# A nanobody interface on a UBN2 domain-containing protein

The target is a UBN2 domain-containing protein from Sesamum, and the sequence used may represent a single domain of it. The site is a largely acidic surface of helices and adjoining loops, and the binder is a 121-residue nanobody.

Target sequence: MKEIYVVLDKHVRYTATKAFFGTKMIEGSSVQEHGIKMFSLIEKLEDLEIGLDNDTYINVILQFLPPSYDLFVVNCNMNGLEKPLHKLINILVKYEATTKKSAASALIGDASTSKAKDKGVRL

Starting nanobody: EVQLVESGGGLVQAGGSLRLSCAASGRTSSIKSMGWFRQAPGKERTFVARINWKKGNTYYADSVKGRFTISRDNAKNTVYLQMNSLKPEDTAIYYCAASDRLNLELGVAYWGQGTQVTVSS

Computed backbone of the complex, before any changes:
């Protein structure tokens, strides 16, 4: 009985750890929703008494952002982001809004490039 | 509504010890973690120590690990910070904090008014 309980407890802890370290943000998805999910996973680790320090949580969150956040991650590393974990999601949401504006501008410019491609194909 | 009242601050010589207390009152059933932050002159408020209210797990900033011990009295809704081997760089206003999250560093819900700790050489 005690051996079975110990095995189940280890399995629950393994599953929670795997979920936290395996949850990557999908390109184009909401960073706010991803942040909420990551915070719930952190709370699960804390509830299981296997919580980590704040720097580890931040590093994992940053490492699992998609490529469109690479400049954000570089900026964090270069400026030594000394951060309350609770502020990280707010900063990411602001960055996402800026990136969406830039993406909209790029799409307008992309229409011009499509014209050039179309002409080349017909030959 | 939760109110946090700190006590135990003061002036102490380097190498000395001090014990801070923080009593929580009001609607304390929502509290899942408590802890301490500190703010040195001219600097931002930084994390010191926290305790998970459910299981009593403790976490410390590297700068205080091995010197400071956080503990609790759940019957009194009180958290303590035992500060040993104090250094002048520990001089700060110490703030009690409480959260409705197990990890206090994910978001502080309630702050105390702060208590001054001064460590002289």
């Amino acid at each position: 009985m005690k051996e079975i309980y110990v095995v189940l407890d280890k399995h629950v802890r393994y599953t929670a750890t795997k979920a936290f370290f395996g949850t990557k943000m999908i390109e184009g998805s909401s960073v706010q929703e991803h942040g909420i999910k990551m915070f719930s996973l952190i709370e699960k680790l804390e509830d299981l008494e296997i919580g980590l320090d704040n720097d580890t949580y931040i590093n994992v969150i940053l490492q699992f952002l998609p490529p469109s956040y690479d400049l954000f991650v570089v900026n964090c590393n270069m400026n030594g982001l000394e951060k309350p974990l609770h502020k990280l999601i707010n900063i990411l949401v602001k960055y996402e809004a800026t990136t969406k504006k830039s993406a909209a501008s790029a799409l307008i410019g992309d229409a011009s490039t499509s014209k050039a491609k179309d002409k080349g194909v017909r030959l | 509504e939760v109110q946090l009242v700190e006590s135990g601050g003061g002036l102490v010589q380097a190498g000395g010890s001090l014990r801070l207390s923080c009593a929580a009152s009001g609607r304390t059933s929502s509290i899942k973690s408590m802890g301490w932050f500190r703010q040195a002159p001219g600097k931002e408020r930084t994390f010191v120590a926290r305790i998970n209210w459910k299981k009593g797990n403790t976490y410390y900033a590297d700068s205080v690990k091995g010197r400071f011990t956080i503990s609790r009295d759940n019957a009194k809704n009180t958290v303590y910070l035992q500060m040993n081997s104090l250094k002048p760089e520990d001089t700060a206003i110490y703030y009690c904090a409480a959260s409705d999250r197990l990890n206090l560093e994910l978001g502080v819900a309630y702050w105390g008014q702060g208590t001054q700790v001064t460590v002289s050489s």

All structures and effects on binding are computed estimates, presumably reasonable, but none has been measured. Numbering is sequential along each chain and follows no antibody scheme.

In the starting model, CDR2 residues R50, K54 and K55 form salt bridges with target E46, D47 and E49, respectively. CDR3 lies along the target helix carrying E43 and reaches target N54 and L85. Each mutant is made from, and compared with, the best design so far, called the working design.

## CDR2 and CDR3 along the acidic helix

The first mutation, R101→N, is predicted to destabilize binding. Binder R101 rests against target E43, whereas the mutant cannot be placed reliably on the target. A long, positively charged side chain plausibly suits this acidic neighbourhood better than a short, neutral amide. The working design keeps R101.

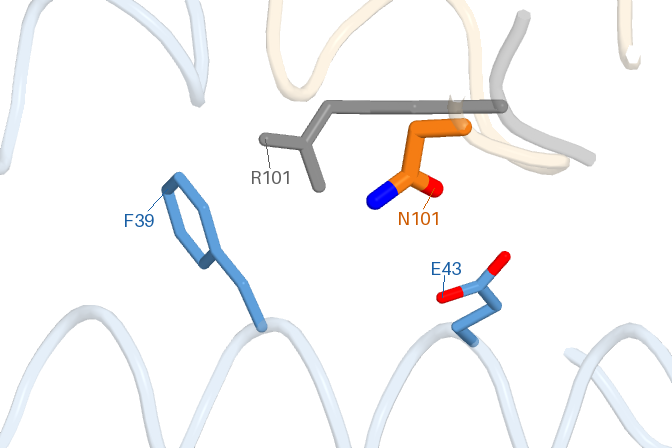
R101→N beside target F39 and E43, with the old side chain in gray, the new one in orange and target residues in blue. In every panel, a dashed line is a polar contact in that particular model; a bond that most other predictions lack is treated as absent in the text.

The binder bearing K55→Y/Y59→F is expected to engage the target less tightly than the working design does. Binder K55 pairs with target E49, while binder Y59 only grazes target E46, G51 and L52. The mutations remove a charge and a hydroxyl, but no dependable pose emerges, and the loss cannot be assigned to either. The pair is set aside.

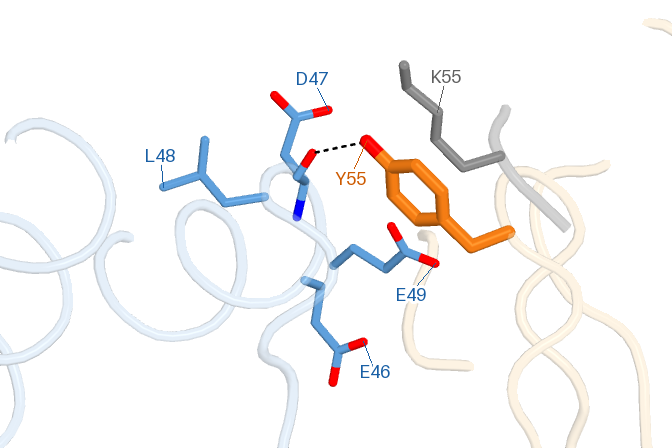
K55→Y with target E46, D47, L48 and E49.

With E105→M, the binder is modelled to hold the target about as well as the working design. Glutamate lies against target N54. Methionine keeps that contact, reaches target P84 and adds hydrogen bonds through its backbone to target L85 and H86. The broader contact brings no evident advantage, and E105 stays.

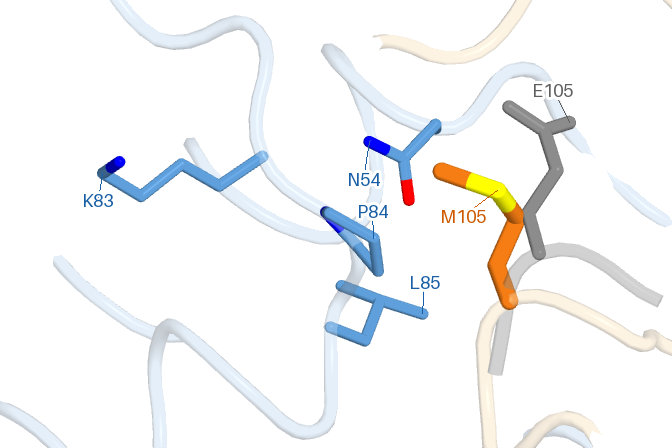
E105→M with target N54, K83, P84 and L85.

The main point about N103→S is that it greatly weakens the predicted interaction. Binder N103 lies against target E46 and hydrogen-bonds to it, while its backbone bonds to target E43. The serine mutant has no trustworthy pose. Serine is also polar, but it probably lacks the reach and bonding geometry of the amide, which is retained.

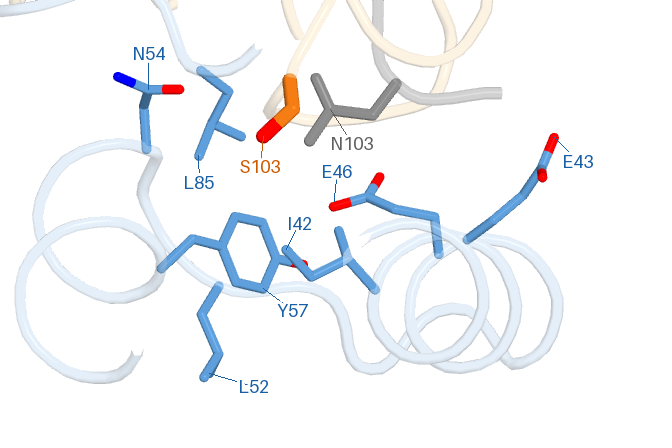
N103→S among target residues including E43, E46, N54 and Y57.

As for K54→Y/L106→A, the mutant is computed to bind far more loosely. In the working design, binder K54 pairs with target D47, and binder L106 nestles among target F39, I42, E43 and L85. Tyrosine cannot form the salt bridge, and alanine offers little surface to this mostly hydrophobic patch. Either loss could explain why no convincing complex emerges, and neither mutation is kept.

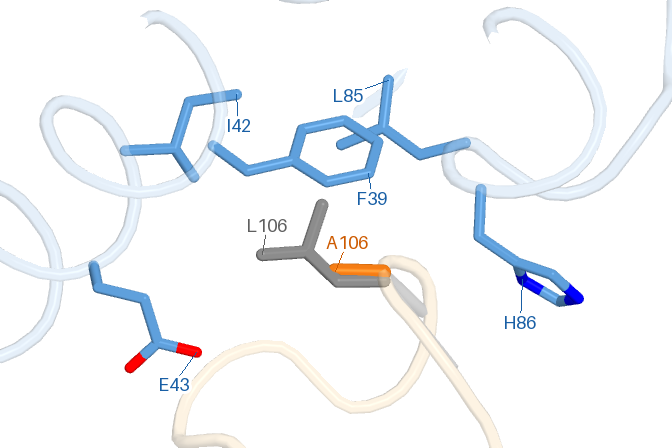
L106→A with target F39, I42, E43, L85 and H86.

For K54→Y/L102→K, the predicted verdict is destabilization of binding. Binder L102 covers target E46 and D47, and its backbone bonds to target E43. A lysine might seem suited to these acids, but it replaces a branched packing group while the bridge from binder K54 to target D47 also disappears. The mutant's placement is uncertain, its mutations cannot be judged separately, and both are dropped.

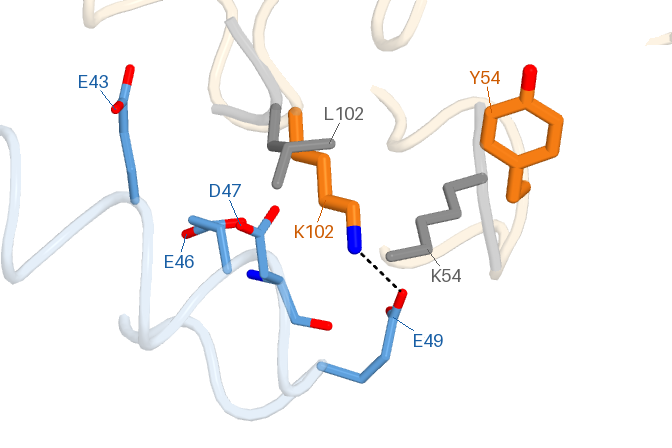
K54→Y/L102→K with target E43, E46, D47 and E49.

The binder bearing R101→K is predicted to engage the target more tightly than the working design does. Lysine rests on target E43 as arginine did, preserving the positive charge that asparagine lacked. Elsewhere, binder E44 gains a salt bridge to target K87, and binder K54 a hydrogen bond to the backbone of target D47. The local contact does not explain the gain, although the slimmer side chain may let the binder settle differently. K101 enters the working design.

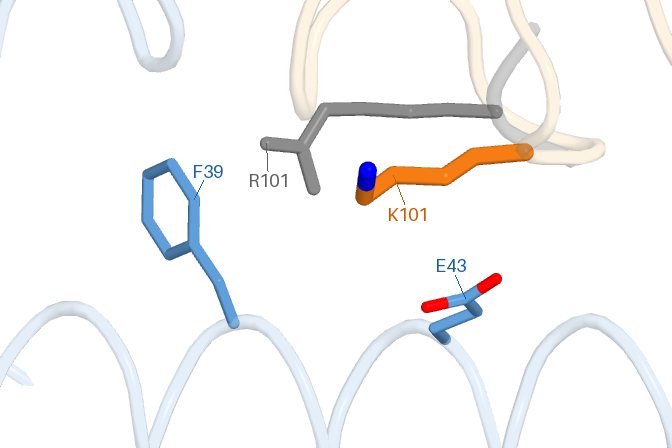
R101→K beside target F39 and E43.

## Polar contacts around target E46, E49 and N54

The K55→R/E105→H mutant is expected to adhere about as well as the working design. Arginine still touches target E49, but moves its salt bridge to target D47 and bonds to that residue's backbone. Histidine exchanges glutamate's hydrogen bond to target N54 for packing against target N54, P84 and L85, with backbone bonds to L85 and H86.

Binder N52 and Y59 also gain contacts, but those that arrived with K101 are lost, as is the packing of binder N103 on target E46. Gains and losses apparently balance, and the working design is unchanged.

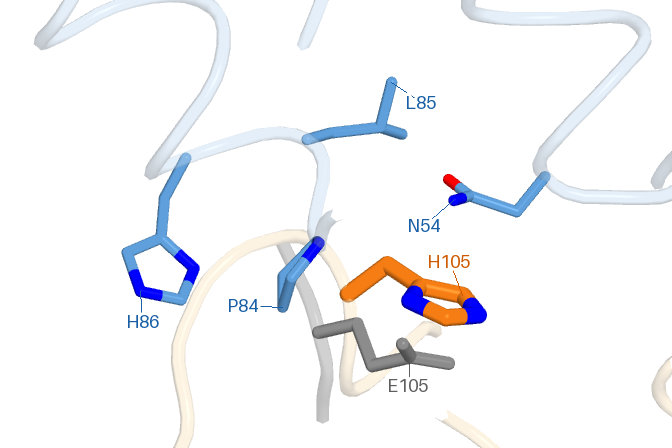
E105→H with target N54, P84, L85 and H86.

What matters about N103→W is that it severely weakens the modelled interaction. In the current working design, N103 hydrogen-bonds to target E46 and N54. The bulky indole probably cannot fit the same space or reproduce those bonds, and the mutant, which has no reliable pose, is discarded.

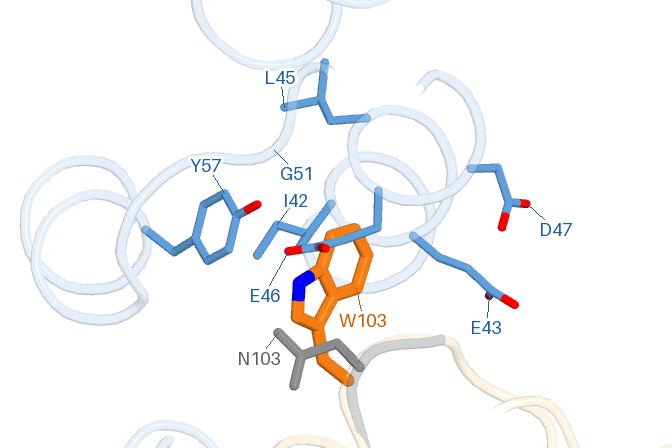
N103→W laid onto the working design's pose, near target I42, E43, E46 and Y57.

Regarding E105→Q, the prediction is binding much like that of the working design. Glutamate's hydrogen bond to target N54 gives way to simple packing against the same residue. As with methionine, the negative charge appears dispensable, but its removal offers no benefit and is not carried forward.

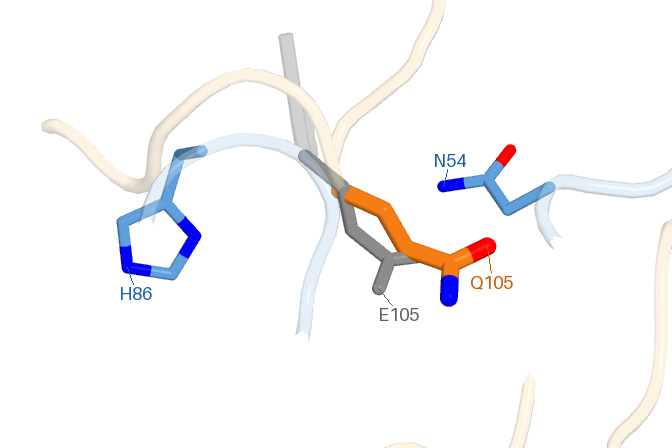
E105→Q with target N54 and H86.

Taken alone, K55→R is computed to be destabilizing for binding. Arginine reproduces lysine's packing and salt bridge with target E49, so the direct contacts do not explain the decline. Neighbouring binder K54 does lose its bond to the backbone of target D47, suggesting a small disturbance of the loop. The result also hints that E105→H offset a cost in the earlier pair. K55 stays.

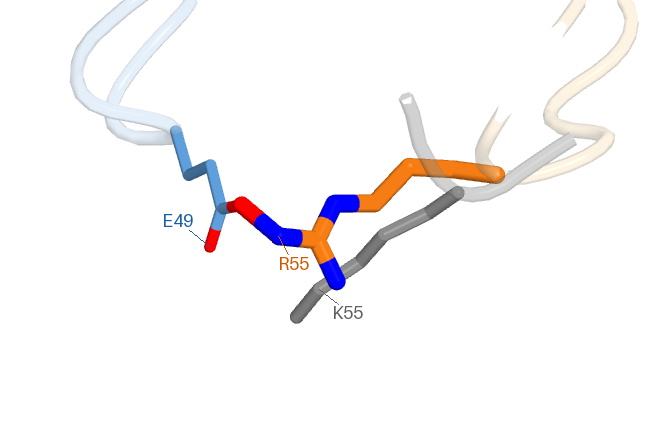
K55→R beside target E49.

The binder bearing N103→H is expected to engage the target far less tightly than the working design does. No credible pose shows histidine replacing the asparagine's bonds to target E46 and N54. Since serine, tryptophan and histidine all fare badly, the position seems to require the particular size and bonding pattern of asparagine, which remains in place.

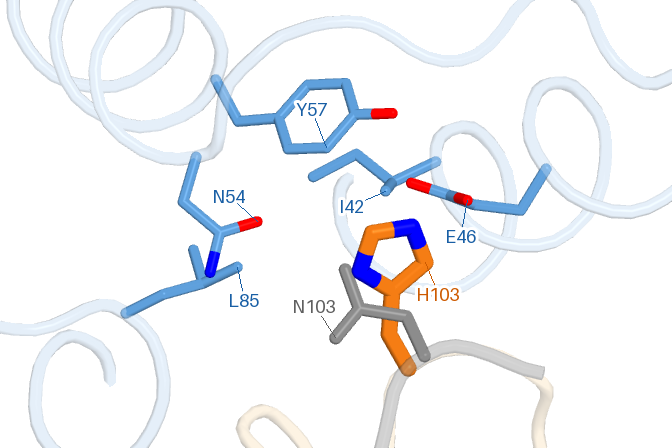
N103→H laid onto the working design's pose, near target I42, E46, N54, Y57 and L85.

## The patch formed by target F39, I42 and L85

With L106→M, the binder is predicted to hold the target less well than the working design. Methionine touches the same target residues as leucine, namely F39, I42, E43 and L85, while binder K54 loses its bond to the backbone of target D47. A flexible, unbranched chain may fit the patch less snugly despite being hydrophobic. Leucine is retained.

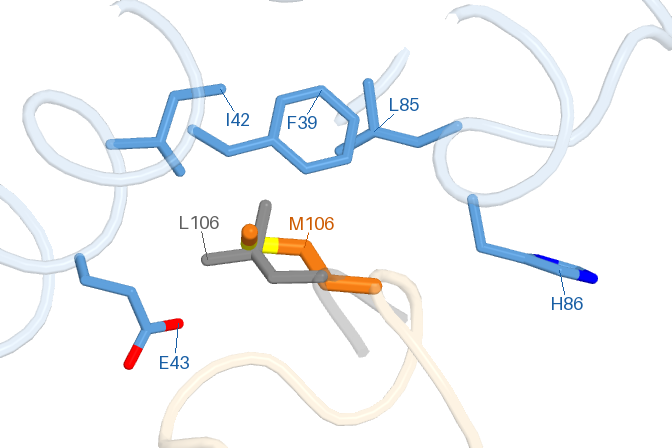
L106→M with target F39, I42, E43, L85 and H86.

The essential result for L106→K is a much weaker computed interaction. Leucine's contacts with the patch give way to a complex too uncertain to interpret. Burying a charge against target F39, I42 and L85 is probably costly, even with target E43 nearby, and the mutation is rejected.

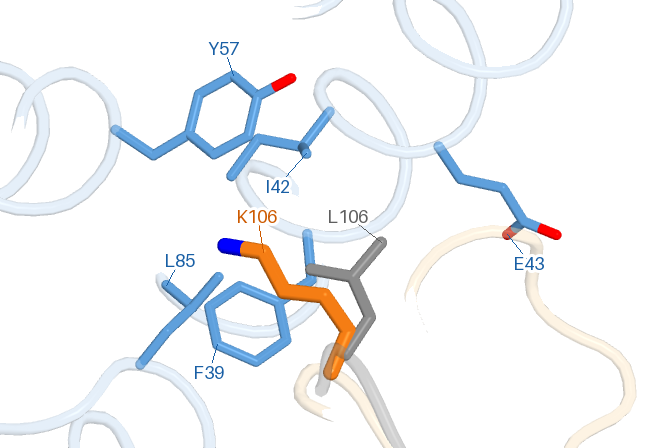
L106→K laid onto the working design's pose, near target F39, I42, E43, Y57 and L85.

In the case of L102→I/L106→V, predicted binding is looser. Isoleucine preserves the packing on target E46 and D47 and adds a bond from its backbone to target E43. The shorter valine reaches only target F39, giving up I42, E43 and L85, and binder K54 again loses its bond to the target backbone. The underfilled patch is the likelier cause, although the pair does not isolate it. Both leucines stay.

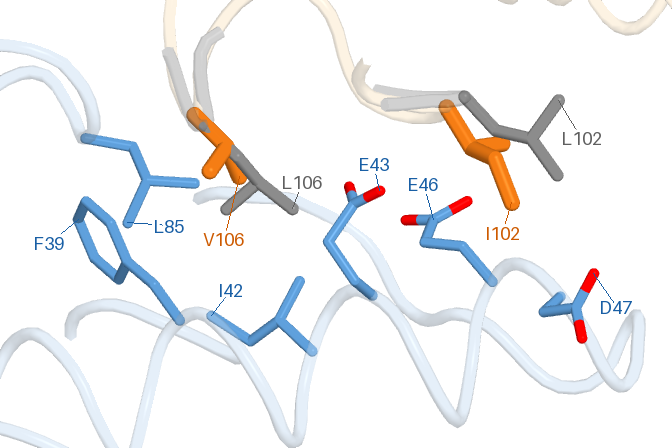
L102→I/L106→V with target F39, I42, E43, E46, D47 and L85.

## The target loops around G51 and P84

For K55→Y/E105→T, the predicted verdict is stabilization of binding. Tyrosine gives up lysine's salt bridge with target E49, but lies across target D47, L48 and E49 and bonds to the D47 backbone. Threonine preserves the hydrogen bond to target N54, meets target P84 and makes backbone bonds with target L85 and H86.

The pose also shifts, bringing binder framework residues F37, E44 and F47 into contact with target P84, K83 and N54, respectively. Neither mutation can take sole credit, and similar backbone bonds accompanied M105 and H105 without a net gain. Both mutations join the working design.

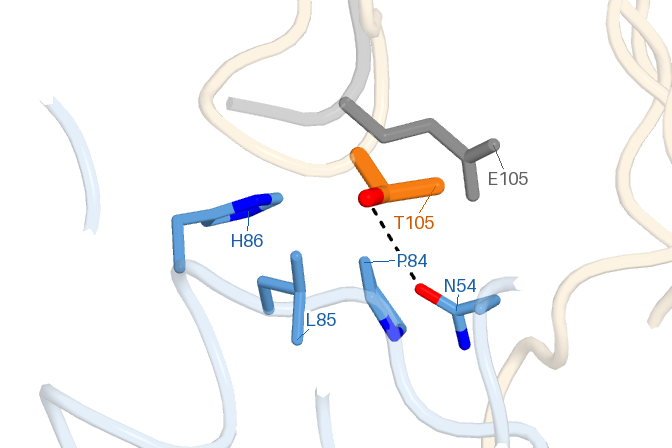
E105→T with target N54, P84, L85 and H86.

The binder bearing Y59→F is modelled to engage the target more tightly than the working design does. Tyrosine now rests on target G51 and L52, and phenylalanine extends that contact to target D53. Losing the hydroxyl may let the ring sit closer to the loop, and F59 is adopted. The combination of Y55 and F59 was unfavourable in the starting binder, so its value appears to depend on K101, T105 or both.

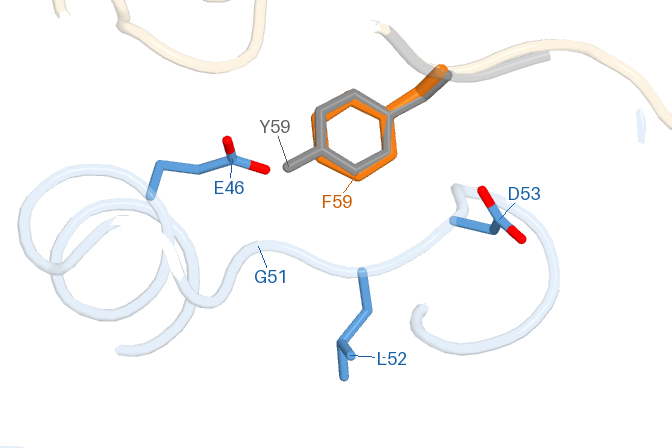
Y59→F with target E46, G51, L52 and D53.

## The interface as a whole

The best design carries K55→Y/Y59→F/R101→K/E105→T. It is predicted to bind far better than the starting nanobody, although confidence in its modelled interface is only moderate.

Final sequence: EVQLVESGGGLVQAGGSLRLSCAASGRTSSIKSMGWFRQAPGKERTFVARINWKYGNTFYADSVKGRFTISRDNAKNTVYLQMNSLKPEDTAIYYCAASDKLNLTLGVAYWGQGTQVTVSS

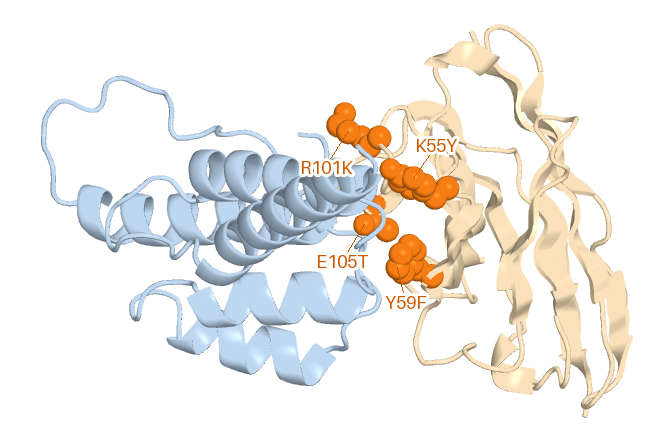
The final complex, with the target in pale blue, the binder in pale orange and side chains that differ from the start as orange spheres.

In CDR3, the predictions favor asparagine at binder position 103 to bond with target E46, and leucine at 106 to fill the patch of target F39, I42 and L85. They prefer lysine at binder position 101, beside target E43. Binder position 105 tolerates several side chains, with threonine linking target N54 to the P84–H86 segment in the best design.

In CDR2, the predictions favor tyrosine at 55 across target D47–E49 and phenylalanine at 59 against target G51–D53, at least alongside binder K101 and T105. Binder R50 and K54 supply positive charges for target E46 and D47, binder L102 packs against the same helix, and the framework meets target E82 and P84, although none of these contributions is tested alone.

The predictions argue against shrinking or enlarging binder N103, placing a charged, shorter or unbranched side chain at 106, using a short neutral residue at 101, or substituting arginine alone at 55.